Changing a nanobody against sulfur reduction protein DsrE

The starting design is a nanobody that sits against its target, sulfur reduction protein DsrE, using all three CDR loops and part of its framework. All structures and binding outcomes here are computational estimates, and none has been measured.

Target sequence: MNHHLLLHLAGTGDGPQPNLEMAARIARNARAELPDWTIELVVQGPQVALLATGSELAQEVVSLVDAGFIVSACANSLRSAAVDGEGLAAGVRIVSAAVARLATAQMDGAAYIRV

Starting nanobody: DVQLVESGGGLVQAGGSLRLSCAASGFTIISVFMYWGRQAPGKGREWVSDIFGKRGTTYYASSVKGRFTISRDNAKNTLYLQMNNLKPEDTALYYCVKLGPSGGYQYGAVWGQGTQVTVSS

Modelled complex:
């Protein structure tokens, strides 16, 4: 397994908090400096709604997956946001709970950055 | 060249089983992130299952958990999906996907062409 970077987006994205668009930019900048790393964006909280095919950021999400980034959505967050998992952008992965995904990946040696 | 070739699809009666294979070339499957997805008629693409890390931790969509088993054979560079107790709603084009680095400036997802699974009632 190549090195693995977890970028954790949690929160509403309101005010000074990073939003999904900023997290995507951070992911692309990280890959530019870490070209042999696998980079995964884990989205928890209300911004999971932006991963839906109809969202204003759907094209950016598709672009990330097409570029080889892993995009993971927290199932608990999707339920809270009333987002149907079948309505997510192509290739978005669903994990049962973001914290469990983050913990197991770190146990396998992933680096973790809260964005 | 990076290539993914799926096989093992077909027509099966409900309650039956199929084993799908995804043979990878041009990279080592343990070094990258791979998953099985499917696309049912008239529906969007759905992530189904992946296997992650050196420990081989497995993840499943709720609709298939307990019925499908993902595995990999590193010596054959092949990803597998064992599908048991198949239902008509499992009818879909099944494909594997590679994410992560391809080396140099060549980044991008690689998609297989898929293998059709049809489950009759």
């Amino acid at each position: 397994m190549n090195h693995h970077l977890l970028l954790h987006l949690a929160g509403t994205g309101d005010g000074p908090q990073p939003n999904l668009e900023m997290a995507a930019r951070i992911a692309r900048n990280a890959r530019a400096e870490l070209p042999d790393w696998t980079i995964e964006l884990v989205v928890q909280g209300p911004q999971v709604a932006l991963l839906a095919t109809g969202s204003e950021l759907a094209q950016e999400v598709v672009s990330l997956v097409d570029a080889g980034f892993i995009v993971s959505a927290c199932a608990n967050s999707l339920r809270s946001a009333a987002v149907d998992g079948e309505g997510l952008a192509a290739g978005v992965r669903i994990v049962s709970a973001a914290v469990a995904r983050l913990a197991t990946a770190q146990m396998d040696g992933a680096a973790y950055i809260r964005v | 060249d990076v290539q993914l070739v799926e096989s093992g699809g077909g027509l099966v009666q409900a309650g039956g089983s199929l084993r799908l294979s995804c043979a990878a070339s041009g990279f080592t499957i343990i070094s990258v992130f791979m998953y099985w997805g499917r696309q049912a008629p008239g529906k969007g693409r759905e992530w189904v299952s992946d296997i992650f890390g050196k420990r081989g931790t497995t993840y499943y969509a709720s609709s298939v958990k307990g019925r499908f088993t993902i595995s990999r054979d590193n010596a054959k560079n092949t990803l597998y999906l064992q599908m048991n107790n198949l239902k008509p709603e499992d009818t879909a084009l099944y494909y594997c996907v590679k994410l992560g680095p391809s080396g140099g400036y060549q980044y991008g997802a690689v998609w297989g062409q898929g293998t059709q699974v049809t489950v009759s009632s």

Numbering runs sequentially along each chain and follows no antibody scheme. The binder's F33, W47 and D50 gather around target R93, with D50 forming a salt bridge. In CDR2, F52 lies against target M1, H4, R101 and A105, R55 pairs with target D108, and Y59 hydrogen-bonds to target T104. CDR3 covers the target's P35 to T38 stretch and makes backbone hydrogen bonds to target D66 and G68. Each round changes the parent sequence, meaning the best design so far.

Is G108K worth pursuing for binding? Yes, it is predicted to bind better, and it joins the parent sequence. Glycine and lysine at this CDR3 position both only graze target D66, A67 and G68, but binder Y105 gains a contact with target P35. Lysine may restrain the loop or complement the acidic D66, though no salt bridge appears.

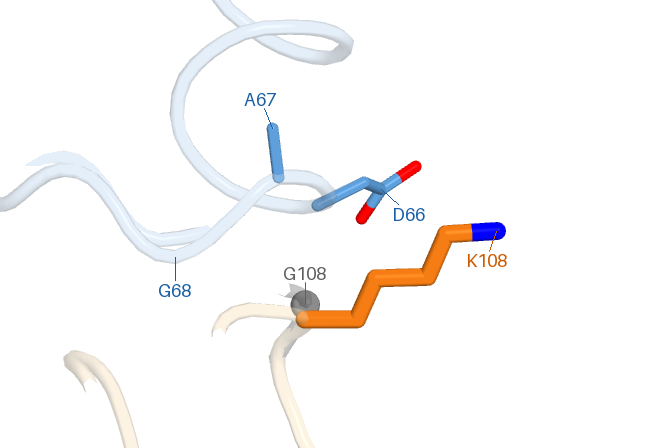
G108K beside target D66, A67 and G68, with the old side chain gray, the new one orange and target residues blue. Here and below, any dashes link polar atoms that lie close in one sampled model; some don't hold up in repeat predictions, and the text doesn't count them.

Does L99Y improve binding to the target? No, the prediction is a large regression, and the change is dropped. In the parent sequence, this CDR3 leucine rests on target G68 and I70, whereas the variant cannot be placed reliably on the target. A plausible reading is that the patch has too little room for a long, rigid ring with a polar tip.

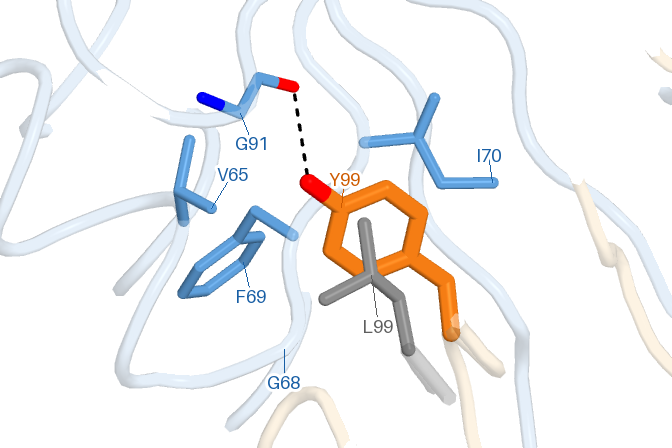
L99Y with target V65, G68, F69, I70 and G91.

Which direction does binding move with Y105E and Y107F together? Downward, according to the prediction, so both CDR3 tyrosines stay. Binder Y105 lies against target P35 and D36, while glutamate finds no lasting contact, perhaps because D36 repels it. Phenylalanine at binder position 107 still meets target R31 and P35, and its backbone bonds to target R31 and G68, but it lacks the hydroxyl that bonded to the P35 backbone. Either change could account for the decline.

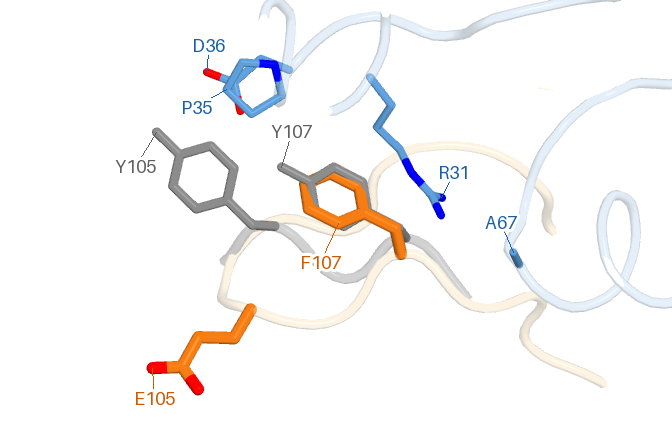
Y105E and Y107F with target R31, P35, D36 and A67.

Is P101K likely to make the binder stickier? No, it is expected to be far less sticky, and proline stays. This CDR3 residue nestles against target D36, W37 and T38 while its backbone bonds to target N2. With lysine, no dependable binding arrangement emerges. Proline's compact ring restricts the backbone and may hold the loop in a shape that fits here.

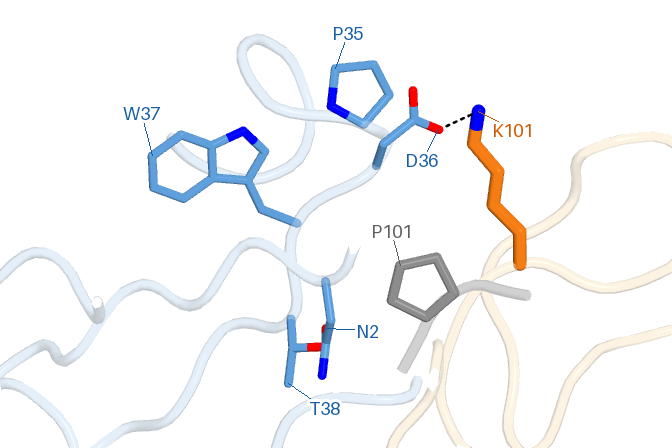
P101K with target N2 and P35 through T38.

Might F33Y be expected to bind more poorly, or better? Poorer binding is expected, so phenylalanine remains. Both rings at this CDR1 position lie on target I70 and R93, and the variant even loses a close approach between two negative charges, binder E46 and target E86. The contacts do not explain the decline, though partly burying a hydroxyl could carry a cost.

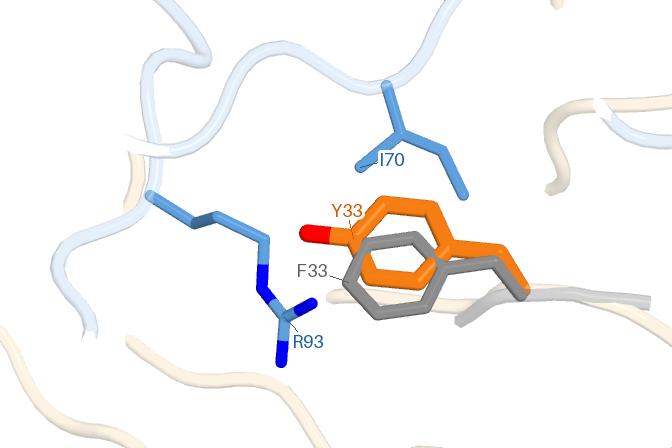
F33Y with target I70 and R93.

How does a variant with V32N and Y59M fare against the parent sequence? It is predicted to fare worse and is set aside. In CDR1, valine's faint contact with target N2 fades with asparagine, while in CDR2, methionine meets target V95 as tyrosine does. Farther away, binder P101 leaves target T38, and binder Y107 trades its hold on target P35 for contact with G68 and bonds to the W37 and I39 backbones. This CDR3 rearrangement may matter, but it cannot be traced to either change alone.

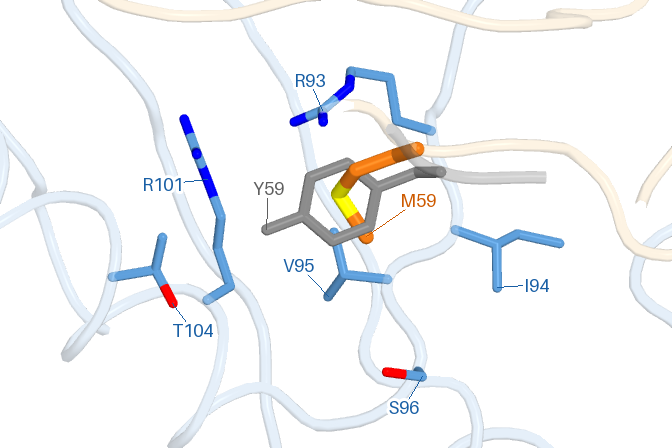
Y59M with target R93 through S96, R101 and T104.

Is the combination of Y35F and Y107W worth pursuing? No, its computed binding is far worse, and neither change is kept. Binder Y35 in CDR1 only brushes target G91, while binder Y107 lies against target R31 and P35 and bonds to the P35 backbone. The variant has no trustworthy placement from which to read new contacts. Both changes remove a hydroxyl, and tryptophan adds bulk that may fit poorly.

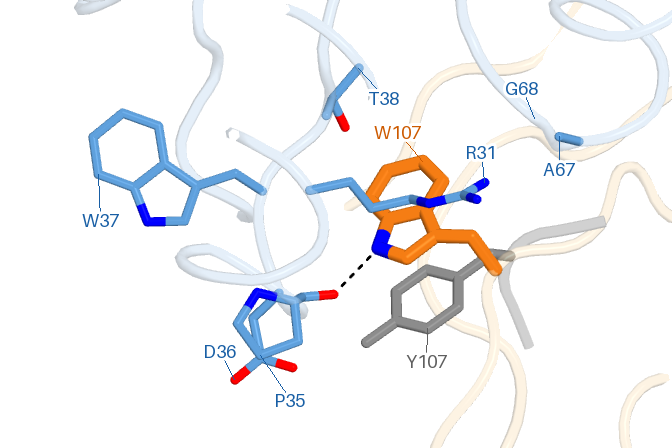
Y107W with target R31, P35 through T38, A67 and G68.

Do Y59I and P101E together represent an improvement? No, predicted binding falls sharply, and the parent sequence stands. The changes replace the tyrosine lying on target V95 and the proline lying on target D36, W37 and T38, leaving the binder's position uncertain. Glutamate near D36 could be repelled, but the positive lysine also fares badly at binder position 101, so losing proline is the simpler inference. Y59I may add to the cost.

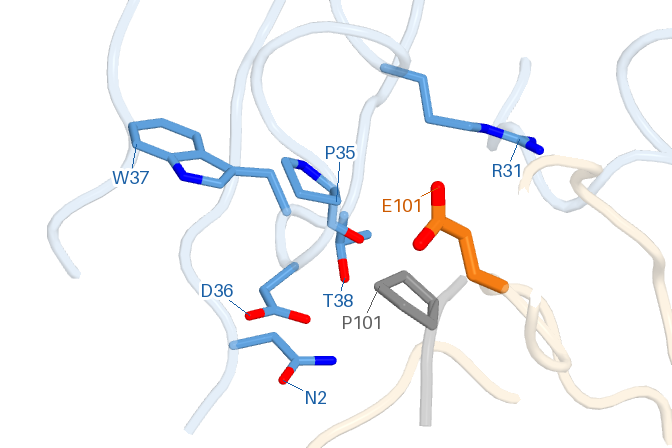
P101E, with the variant laid onto the earlier design's pose, beside target N2, R31 and P35 through T38.

Which way does binding move with L99G and A109P? Steeply downward in the prediction, so both CDR3 changes are discarded. Glycine removes the side chain that covers target G68 and I70, and proline lacks the amide hydrogen that alanine can offer in its backbone bond with target D66. Either loss could matter, but the modelled complex is too uncertain to show what replaces these contacts.

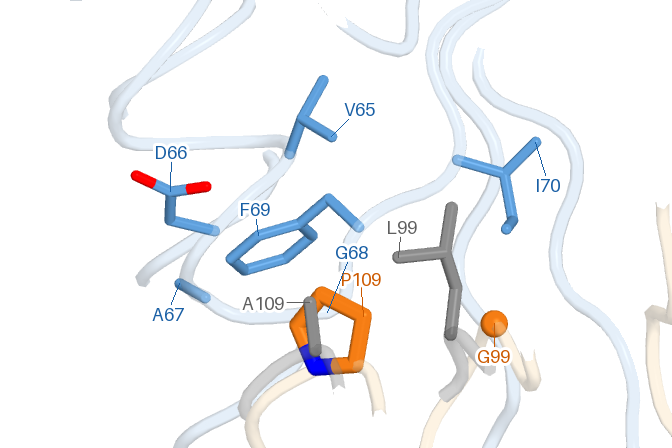
L99G and A109P with target V65 through I70.

Are R55F and K108G likely to make the binder stickier? No, it is expected to be much less sticky, and the parent sequence is retained. Phenylalanine in CDR2 touches target D108 as arginine does, but offers that acid no positive charge. Glycine at binder position 108 still skims target D66, A67 and G68, and binder Y107 loses its bond to the target P35 backbone. Undoing the earlier lysine gain probably explains part of the fall, and losing arginine may explain more.

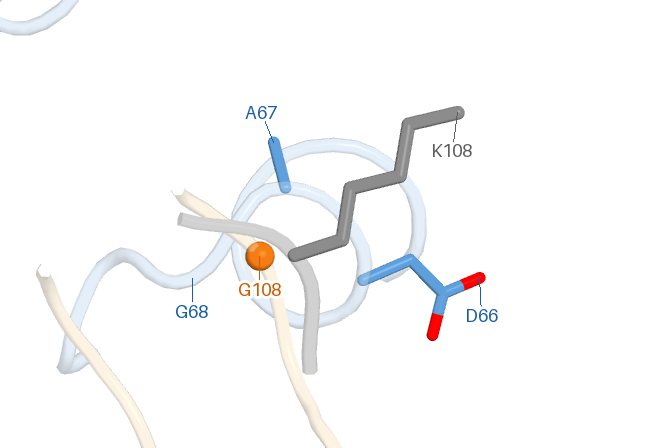
K108G with target D66, A67 and G68.

Might D50E be expected to weaken binding, or strengthen it? Much weaker binding is expected, so aspartate stays. This CDR2 residue forms the salt bridge to target R93, and with glutamate the binder finds no convincing position. Since the charge is the same, the likely issue is reach: one extra methylene may misplace the carboxylate where binder F33 and W47 also crowd around that arginine.

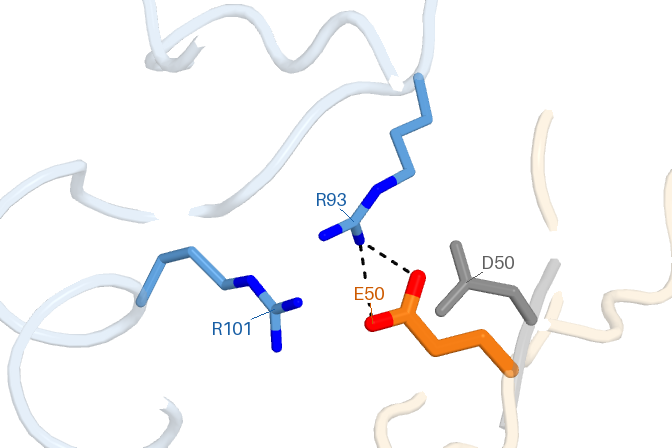
D50E with target R93 and R101.

How does a variant with F52M and G104K compare with the parent sequence? It is predicted to fare better, and both changes are carried forward. In CDR2, phenylalanine rests on target H4, whereas the more flexible methionine lies against target R101. In CDR3, glycine has no consistent contact, whereas lysine reaches target P35, plausibly using its hydrocarbon stem. The gain comes even though binder Y107 loses its bond to the P35 backbone, and this round cannot divide the credit between the changes.

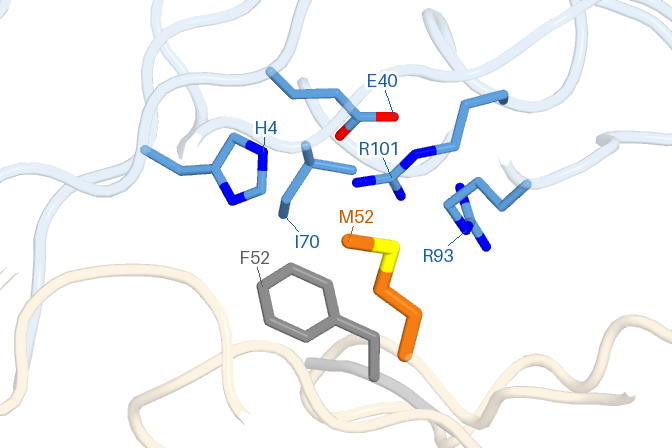
F52M with target H4, E40, I70, R93 and R101.

Is Y59V worth pursuing for binding? No, it is modelled as binding worse, and tyrosine is kept. The CDR2 ring now spans target R93 and V95, while valine scarcely reaches R93, and binder M52 also loses its contact with target R101. A short, branched side chain seems unable to cover this part of the target's strand.

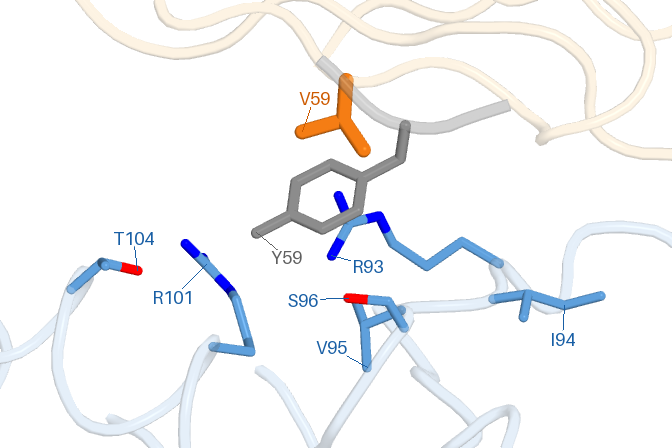
Y59V with target R93 through S96, R101 and T104.

Does combining R55H with L99F improve binding? No, a large regression is predicted, and neither is adopted. Arginine's salt bridge to target D108 dwindles to a glancing contact with the shorter, mostly neutral histidine. Phenylalanine keeps leucine's contacts with target V65, G68 and I70 and adds F69, yet binder R45, P101 and K104 lose contact with target A90, T38 and P35, respectively. The lost charge, a ring that displaces CDR3, or both could be responsible.

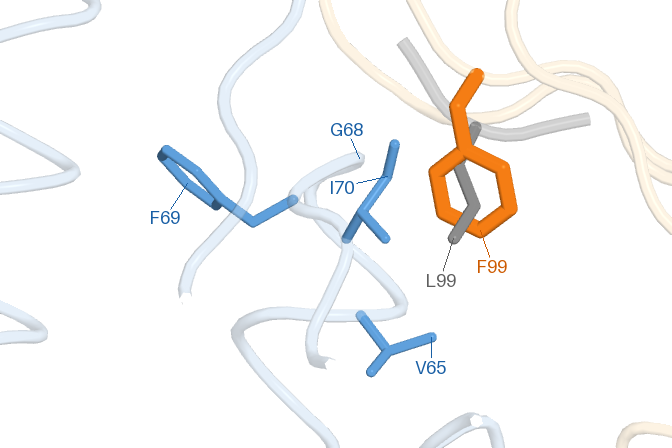
L99F with target V65, G68, F69 and I70.

In which direction does T57S move binding? Downward, as computed, so threonine remains. Neither residue at this CDR2 position keeps in contact with the target, but the variant loses both the contact of binder M52 with target R101 and the salt bridge from binder R55 to target D108. Threonine's extra methyl group may help shape the loop that presents those side chains.

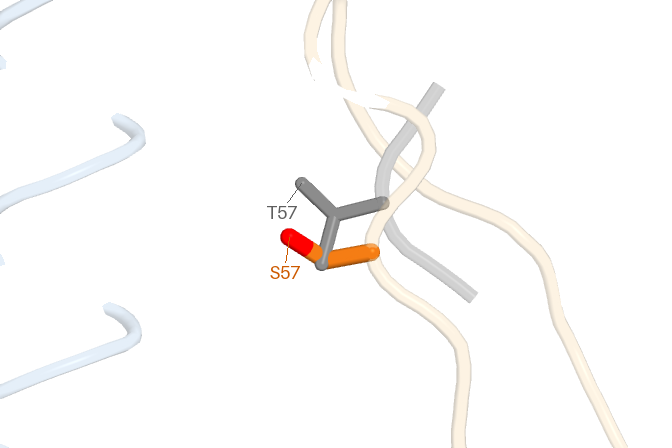
T57S, with no target residue close enough to be drawn.

Is A109P by itself likely to make the binder stickier? No, it is predicted to be less sticky, and alanine stays. Proline touches target D66 and G68 but gives up alanine's backbone bond to D66. Binder Y107 regains its bond to target P35, while binder R45 and L99 lose contact with target A90 and V65, respectively. The missing backbone bond is a likely cause, and the steeper fall alongside L99G, though from a different parent sequence, suggests that removing leucine has its own cost.

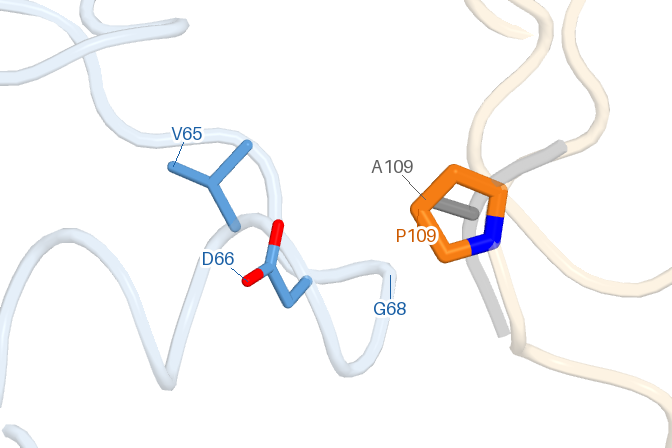
A109P with target V65, D66 and G68.

The best design overall carries G108K, F52M and G104K. It is predicted to bind far better than the starting nanobody, with moderate confidence in the modelled interface.

Final nanobody: DVQLVESGGGLVQAGGSLRLSCAASGFTIISVFMYWGRQAPGKGREWVSDIMGKRGTTYYASSVKGRFTISRDNAKNTLYLQMNNLKPEDTALYYCVKLGPSGKYQYKAVWGQGTQVTVSS

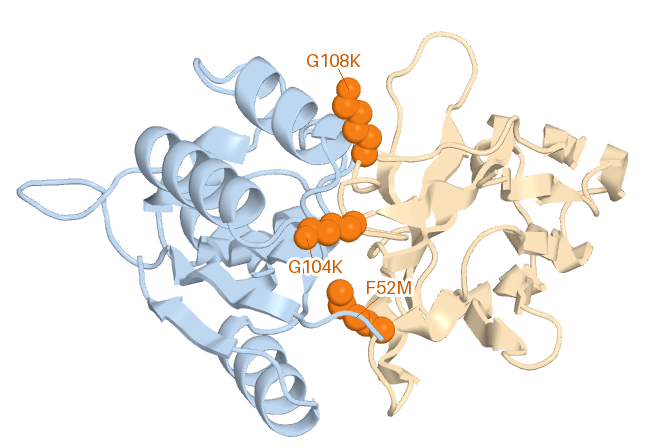
The whole final complex, with the target pale blue, the binder pale orange and the side chains changed by F52M, G104K and G108K as orange spheres.

Against this target, the predictions favor a binder that surrounds target R93 with a short acid at position 50 and aromatic rings: phenylalanine at 33, tyrosine at 59 and the untested W47. In CDR2 they also favor threonine at 57 and, less certainly, arginine at 55 facing target D108. In CDR3 they favor leucine at 99, proline at 101 and a backbone at 109 that can bond to target D66, with the tyrosines at 105 and 107 supported only by paired changes. The gains come from lysine at binder position 108 and from methionine at 52 together with lysine at 104. The predictions argue against a ring at binder position 99, a charged replacement at 101, a longer acid at 50, an added hydroxyl at 33, a small side chain at 59 and proline at 109.